The target was UPF0125 protein ERCIPSTX3056_568, from Enterobacterales.

Target sequence: MSNILVDVVYALPNKQYLYRVELMPDSSVEEAITASGILDLRPDINLQKNKVGIFNQLVNLNDRLHDGDRVEIYRPITARKKSSLNIPK

Starting minibinder sequence: MKEKIKEEFIKEKVKKDYILIVFRLTAGEYILTFTLIMDYNEKKGDYDLFVTVLNEGKKEISDDDFEDFLSAFMDFNGLDIVN

Predicted structure:
């Protein structure tokens, strides 16, 4: 049974944090974020409020990780659509 | 920055409670992938917005250049900062 390598990403308007962590095979999303050290560096991250995702999908903090996963910590933005959202397909 | 920033739609996932949209923004050697989450807030009757960015290029991005990309992303998507 080998450890897994997981990336943890957090982006701000003017800087991007990317950490790689080595974890046991059945580690959770929350364990990866904690192990990365990002929470100590960025006390503005609140795991009860920030959304977290893996490869274009929101996940729960208790979800299991796989080798090569990229955990993405989303930051809220305060924005309003000026017009109907027109997202090209 | 001097290069024109271009935006490319990559994919969309529509779920019951949220919409996830991925865009690629490029200029020169920069390649940034923006992921926008639109999470519907029933109390508000509107979406809460969340964003993350991944630098997929080989070039590290300065704070000023990143700010240009973020501003372009907001403009491309018709988003306005709410005070």
């Amino acid at each position: 049974m080998s450890n897994i390598l997981v990336d943890v990403v957090y982006a701000l308007p003017n800087k991007q944090y990317l950490y790689r962590v080595e974890l046991m095979p059945d580690s959770s999303v929350e364990e990866a974020i904690t192990a990365s050290g990002i929470l100590d560096l960025r006390p503005d991250i609140n795991l009860q409020k920030n959304k977290v995702g893996i490869f274009n999908q929101l996940v729960n903090l208790n979800d299991r990780l796989h080798d090569g996963d990229r955990v993405e910590i989303y930051r809220p933005i305060t924005a309003r659509k000026k017009s109907s959202l027109n997202i090209p397909k | 920055m001097k290069e024109k920033i271009k935006e490319e739609f990559i994919k969309e996932k529509v779920k019951k409670d949220y919409i996830l949209i991925v865009f690629r923004l490029t200029a020169g050697e920069y390649i940034l992938t923006f992921t926008l989450i639109m999470d519907y807030n029933e109390k508000k009757g509107d979406y809460d917005l969340f964003v993350t960015v991944l630098n997929e290029g080989k070039k590290e991005i300065s704070d000023d250049d990143f700010e240009d990309f973020l501003s372009a992303f907001m403009d491309f998507n018709g988003l306005d900062i709410v005070n």

All structures and binding outcomes described here were computed predictions, not measurements.

In trial 1, binder Leu20 to Asn probably left binding unchanged. Leu20, in the second strand, had rested against target Asn56, but the asparagine could not be placed reliably, so its contacts were uncertain. The starting design remained the reference, the best design so far and the one on which the next substitution was made.

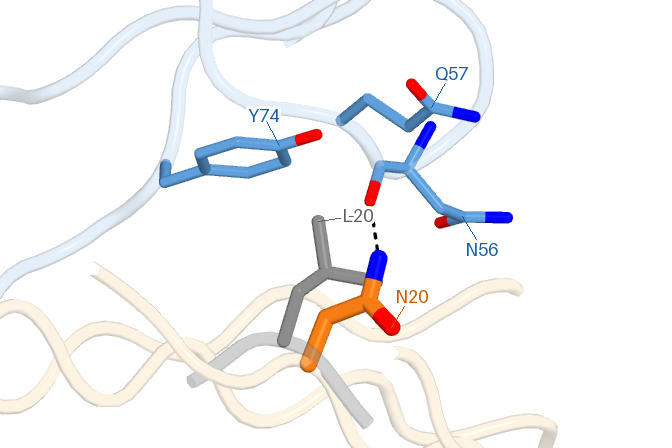
Binder Leu20 to Asn, with the old side chain in gray, the new one in orange, and target Asn56, Gln57 and Tyr74 in blue. Each close-up shows one of several predicted models, with close polar atoms joined by dashes; the description keeps to bonds found in a majority of the models.

In trial 2, the affinity of the Val82 to Ile variant was estimated to be close to that of the reference. Both residues touched target Thr78, Ala79 and Arg80 and made a backbone hydrogen bond with Thr78. The extra carbon found no new partner, and binder Phe66 lost contact with target Leu12.

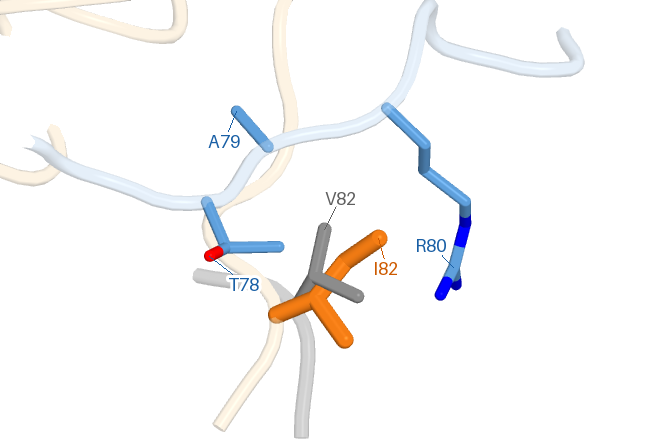
Binder Val82 to Ile, beside target Thr78, Ala79 and Arg80.

Predicted affinity after Phe50 to Tyr, in trial 3, turned out unchanged. Phe50, in the binder's fourth strand, lay against target Lys51, Tyr74, Arg75 and Pro76. Tyrosine adds only a hydroxyl to that ring, but its position was too uncertain to interpret.

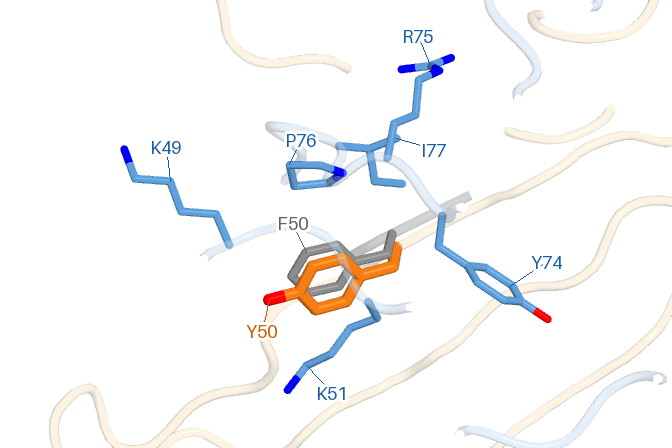
Binder Phe50 to Tyr, among target Lys51, Tyr74, Arg75 and Pro76.

In trial 4, Val53 to Ala made the modelled interaction stronger, and this variant became the reference. The fourth-strand valine had packed against target Ala11, whereas alanine only grazed target Val9, Ala11 and Gln16. Elsewhere, binder Asp80 gained a salt bridge to target Lys82, and binder Met38 and Ile81 met target Ile87 and Ile77, respectively. Trimming a branched side chain may have let the chains settle together differently.

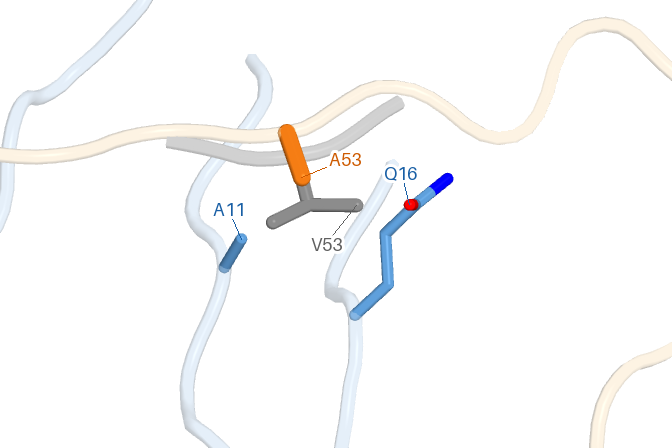
Binder Val53 to Ala, near target Ala11 and Gln16.

For the Phe50 to Ala variant of trial 5, binding probably persisted unchanged. Removing the ring gave up contacts with target Lys51, Arg75 and Pro76, leaving alanine against target Tyr74. New hydrogen bonds from binder Lys13 and Tyr18 to the target backbone may have compensated, although Lys13 lost its bond to target Gln57.

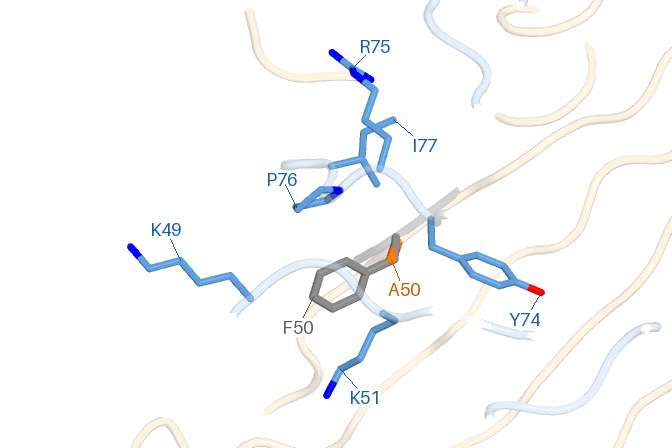
Binder Phe50 to Ala, with target Lys51, Tyr74, Arg75 and Pro76.

In trial 6, Val51 to Leu gave an estimated affinity close to that of the reference. This fourth-strand position kept its backbone hydrogen bond with target Arg75 and its contact with target Ile77, but stopped packing against Arg75. Gains and losses elsewhere seemed to balance: binder Glu56 formed a salt bridge with target Arg70, for example, while binder Met74 left target Ile77.

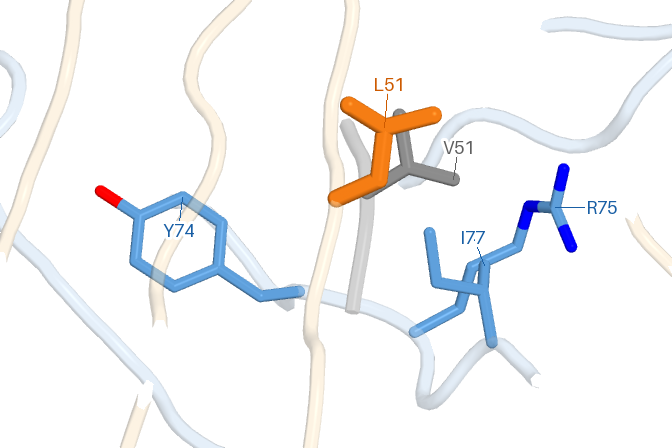
Binder Val51 to Leu, beside target Tyr74, Arg75 and Ile77.

Trial 7 combined Asn77 to Trp with Asp80 to Ser, and predicted affinity turned out lower. Asn77, in the binder's helix, had only brushed target Leu85 and Ile87. Asp80, in the fifth strand, had paired with the backbone of target Arg80 and formed a salt bridge with target Lys82. Losing that negative charge was a plausible cost, but neither new residue had a dependable position, and their effects could not be separated.

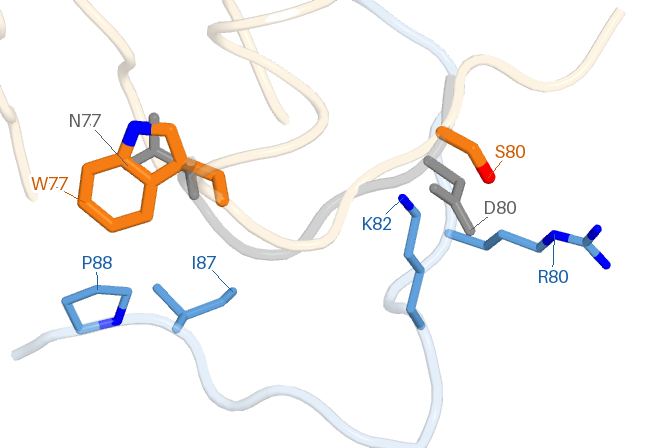
Binder Asn77 to Trp and Asp80 to Ser, near target Arg80, Lys82, Ile87 and Pro88.

In trial 8, Leu70 to Tyr made the predicted interaction far stronger, and the substitution was carried forward. From the helix, leucine had touched target Pro13, while tyrosine covered both Leu12 and Pro13. A broad aromatic ring likely suited this nonpolar patch. Elsewhere, binder Lys13 and Tyr18 gained hydrogen bonds to the target backbone and binder Glu56 paired with target Arg70, though a few other contacts disappeared, so the benefit may not have been purely local.

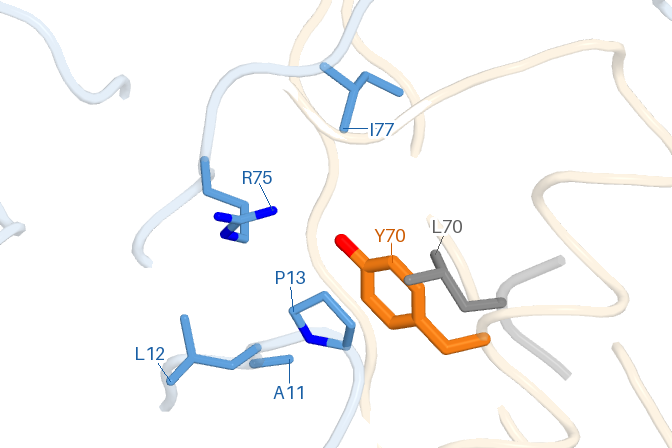
Binder Leu70 to Tyr, with target Ala11, Leu12, Pro13, Arg75 and Ile77.

With Ile21 to Tyr, in trial 9, binding probably stayed the same. The second-strand isoleucine had no consistent partner on the target, whereas the tyrosine and binder Phe23 both reached target Ile87. That residue lies in a loop near the chain's end, where added packing may be worth little.

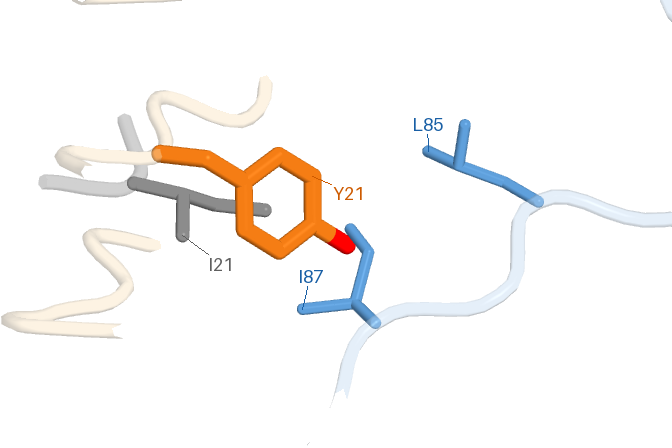
Binder Ile21 to Tyr, near target Leu85 and Ile87.

In trial 10, the Asn77 to Met variant was estimated to bind about as tightly as the reference. Asn77 had no lasting target contact by then, while methionine made a backbone hydrogen bond with target Asn86, as did binder Phe76. The loss of the bond from binder Tyr18 to target Leu58 may have offset these gains.

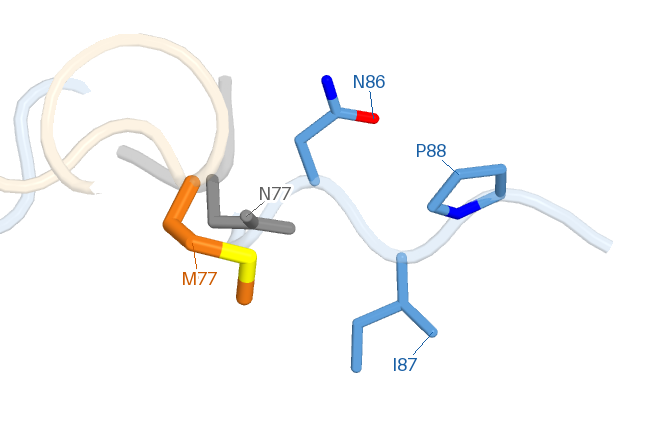
Binder Asn77 to Met, beside target Asn86, Ile87 and Pro88.

Computed affinity following Ile81 to Glu, in trial 11, turned out higher, giving a new reference. The fifth-strand isoleucine had made only glancing contact with target Pro13, Arg75 and Thr78. Glutamate formed a salt bridge with target Arg75 and packed against target Ile77. It appeared to suit this mixed surface, offering a carboxylate to the arginine and a short hydrocarbon stem to the isoleucine.

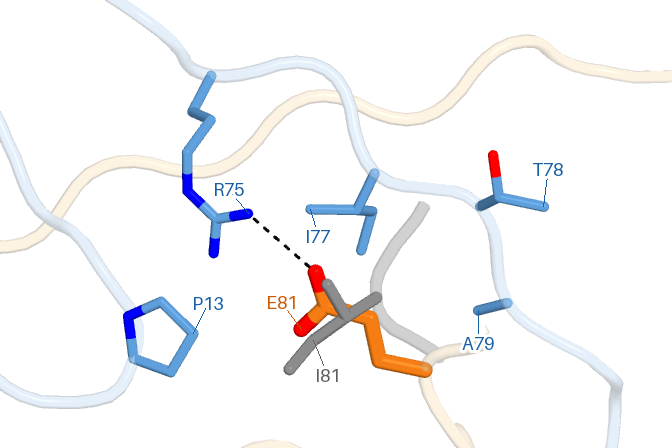
Binder Ile81 to Glu, among target Pro13, Arg75, Ile77, Thr78 and Ala79.

In trial 12, Lys13 to Tyr made the modelled interaction neither stronger nor weaker. The first-strand lysine had donated a hydrogen bond to the backbone of target Asn56, which tyrosine scarcely reached. That particular bond therefore seemed dispensable.

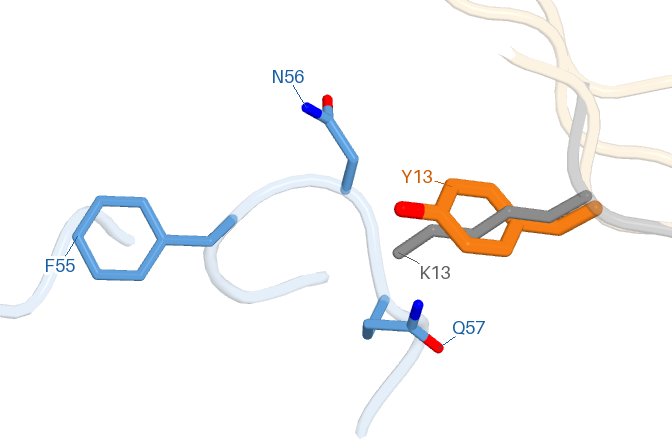
Binder Lys13 to Tyr, near target Phe55, Asn56 and Gln57.

With Val22 to Gln and Thr52 to Trp together, in trial 13, binding was predicted to deteriorate sharply. Glutamine kept little of the valine's packing against target Asn56. Thr52, in the fourth strand, had touched target Tyr74 and hydrogen-bonded to the backbone of target Ile73. Tryptophan lost that bond, although it contacted target Val9, Arg70, Glu72 and Tyr74 and bonded to Asn56. Binder Thr35 also left target Tyr74, and the salt bridge from binder Glu56 to target Arg70 broke. The bulky indole may have disturbed its neighbours, but neither substitution was tested alone.

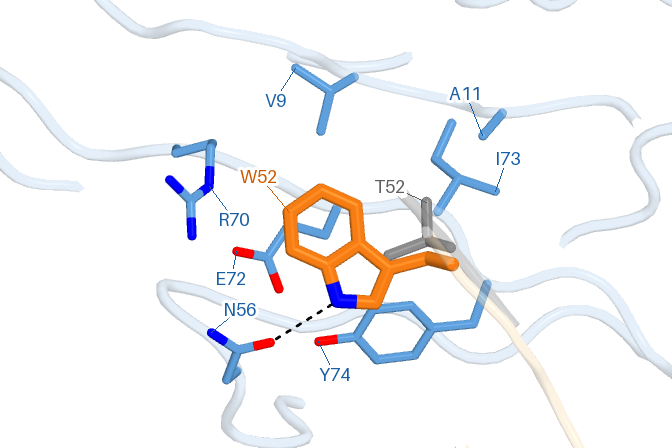
Binder Thr52 to Trp, among target Val9, Asn56, Arg70, Glu72, Ile73 and Tyr74.

In trial 14, the estimated affinity of the Val51 to Ile variant was similar to the reference's. Both this position and binder Met74 lost contact with target Ile77. The backbone hydrogen bond with target Arg75 survived, as it had with leucine, and perhaps mattered more than side-chain shape.

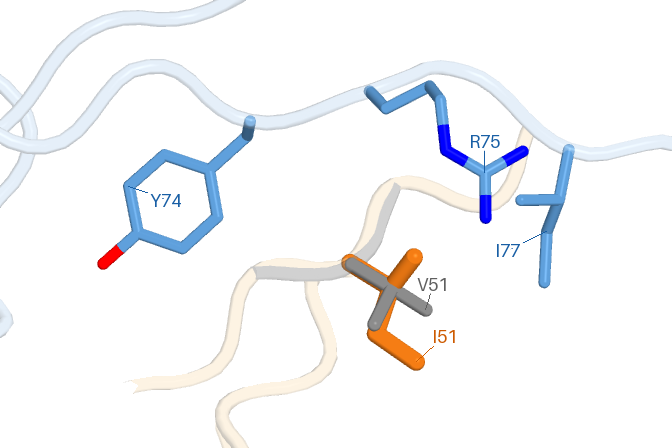
Binder Val51 to Ile, beside target Tyr74, Arg75 and Ile77.

After Glu56 to Lys, in trial 15, predicted affinity came out unchanged. This binder loop position exchanged a salt bridge with target Arg70 for a positive charge close to that arginine. Such a reversal would ordinarily be unfavorable, so the contacts did not explain the result.

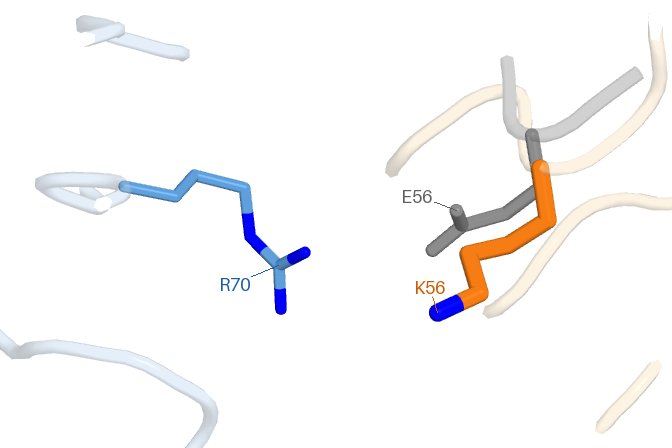
Binder Glu56 to Lys, near target Arg70.

Relative to the reference, Tyr18 to Arg in trial 16 neither strengthened nor weakened the computed interaction. Arginine preserved this second-strand position's packing against target Leu58, but brought a like charge near target Lys51. The retained packing, plus a new contact between binder Ile37 and that lysine, may have balanced any repulsion.

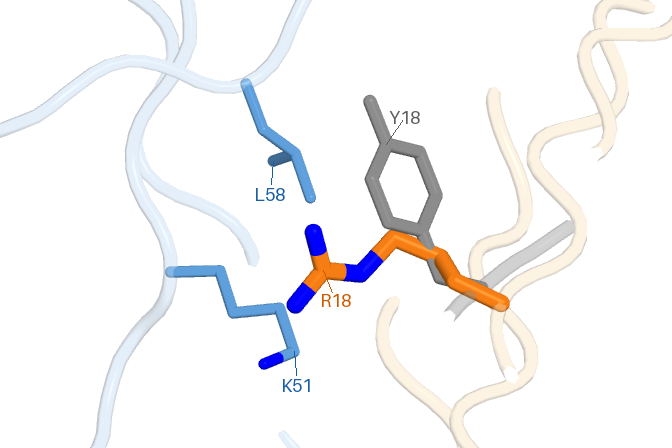
Binder Tyr18 to Arg, with target Lys51 and Leu58.

Trial 17 paired Lys15 to Tyr with Leu20 to Ser, and binding was predicted to improve, so both entered the reference. The loop lysine had made no persistent contact, whereas tyrosine lay against target Gln57. Serine replaced leucine's packing against target Asn56 with a hydrogen bond to its backbone, while binder Lys13 lost its own bond there. Binder Thr35 and Thr52 also gained packing against target Asn56 and Glu72, respectively. The ring, the small hydroxyl or both could have improved the fit to this polar loop.

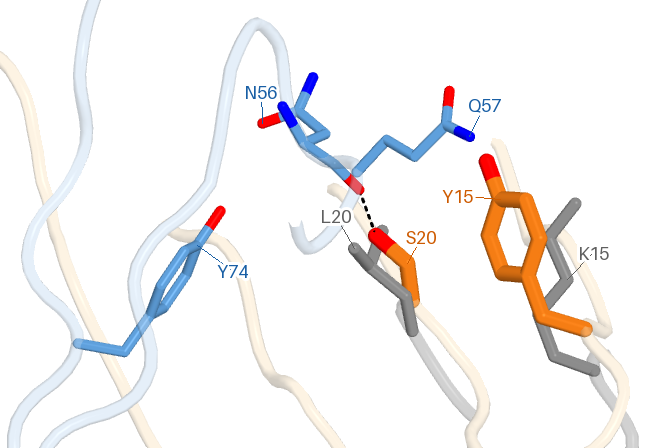
Binder Lys15 to Tyr and Leu20 to Ser, near target Asn56, Gln57 and Tyr74.

In trial 18, the Val51 to Phe variant's affinity was estimated to be close to that of the reference, and valine was kept. Phenylalanine retained the backbone bond with target Arg75 and touched target Ala11, Leu12, Arg75 and Ile77. However, binder Tyr70 lost a hydrogen bond and binder Glu81 its salt bridge, both to Arg75, and binder Phe50 left target Tyr74. The added packing seemed to come at its neighbours' expense.

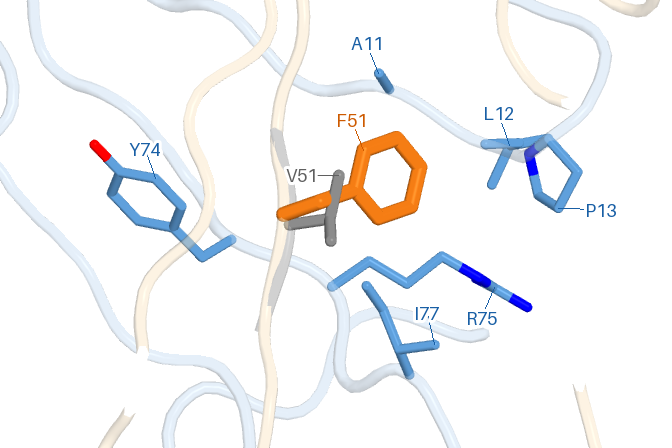
Binder Val51 to Phe, among target Ala11, Leu12, Tyr74, Arg75 and Ile77.

The best design overall came from trial 17 and carried Lys15 to Tyr, Leu20 to Ser, Val53 to Ala, Leu70 to Tyr and Ile81 to Glu. It was predicted to bind far better than the start, and its interface was modelled with confidence.

Final sequence: MKEKIKEEFIKEKVYKDYISIVFRLTAGEYILTFTLIMDYNEKKGDYDLFVTALNEGKKEISDDDFEDFYSAFMDFNGLDEVN

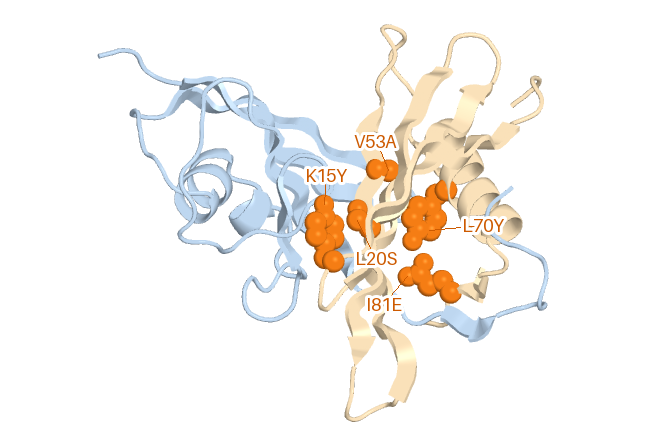
The whole final complex, with the target in pale blue, the binder in pale orange and the side chains that differ from the start as orange spheres.

The predictions favored a binder that paired its backbone with the target's, through binder Leu49 and Val51 against target Ile77 and Arg75, and binder Gly78, Asp80 and Val82 against target Lys82, Arg80 and Thr78. Around that framework, they favored an aromatic side chain at binder position 70 over target Leu12 and Pro13, an acidic one at 81 beside target Arg75, and a small one at 53. Binder Tyr15 and Ser20 were favored as a pair against target Gln57 and Asn56, while binder positions 50 and 51 tolerated several sizes without benefit.

The changes to avoid, each tested only as a pair, were tryptophan at binder position 52 with glutamine at 22, and tryptophan at 77 with serine at 80, which made keeping binder Thr52 and Asp80 the cautious choice. Extra contacts with target Asn86 and Ile87 brought no predicted gain, nor did added bulk that displaced existing hydrogen bonds and salt bridges.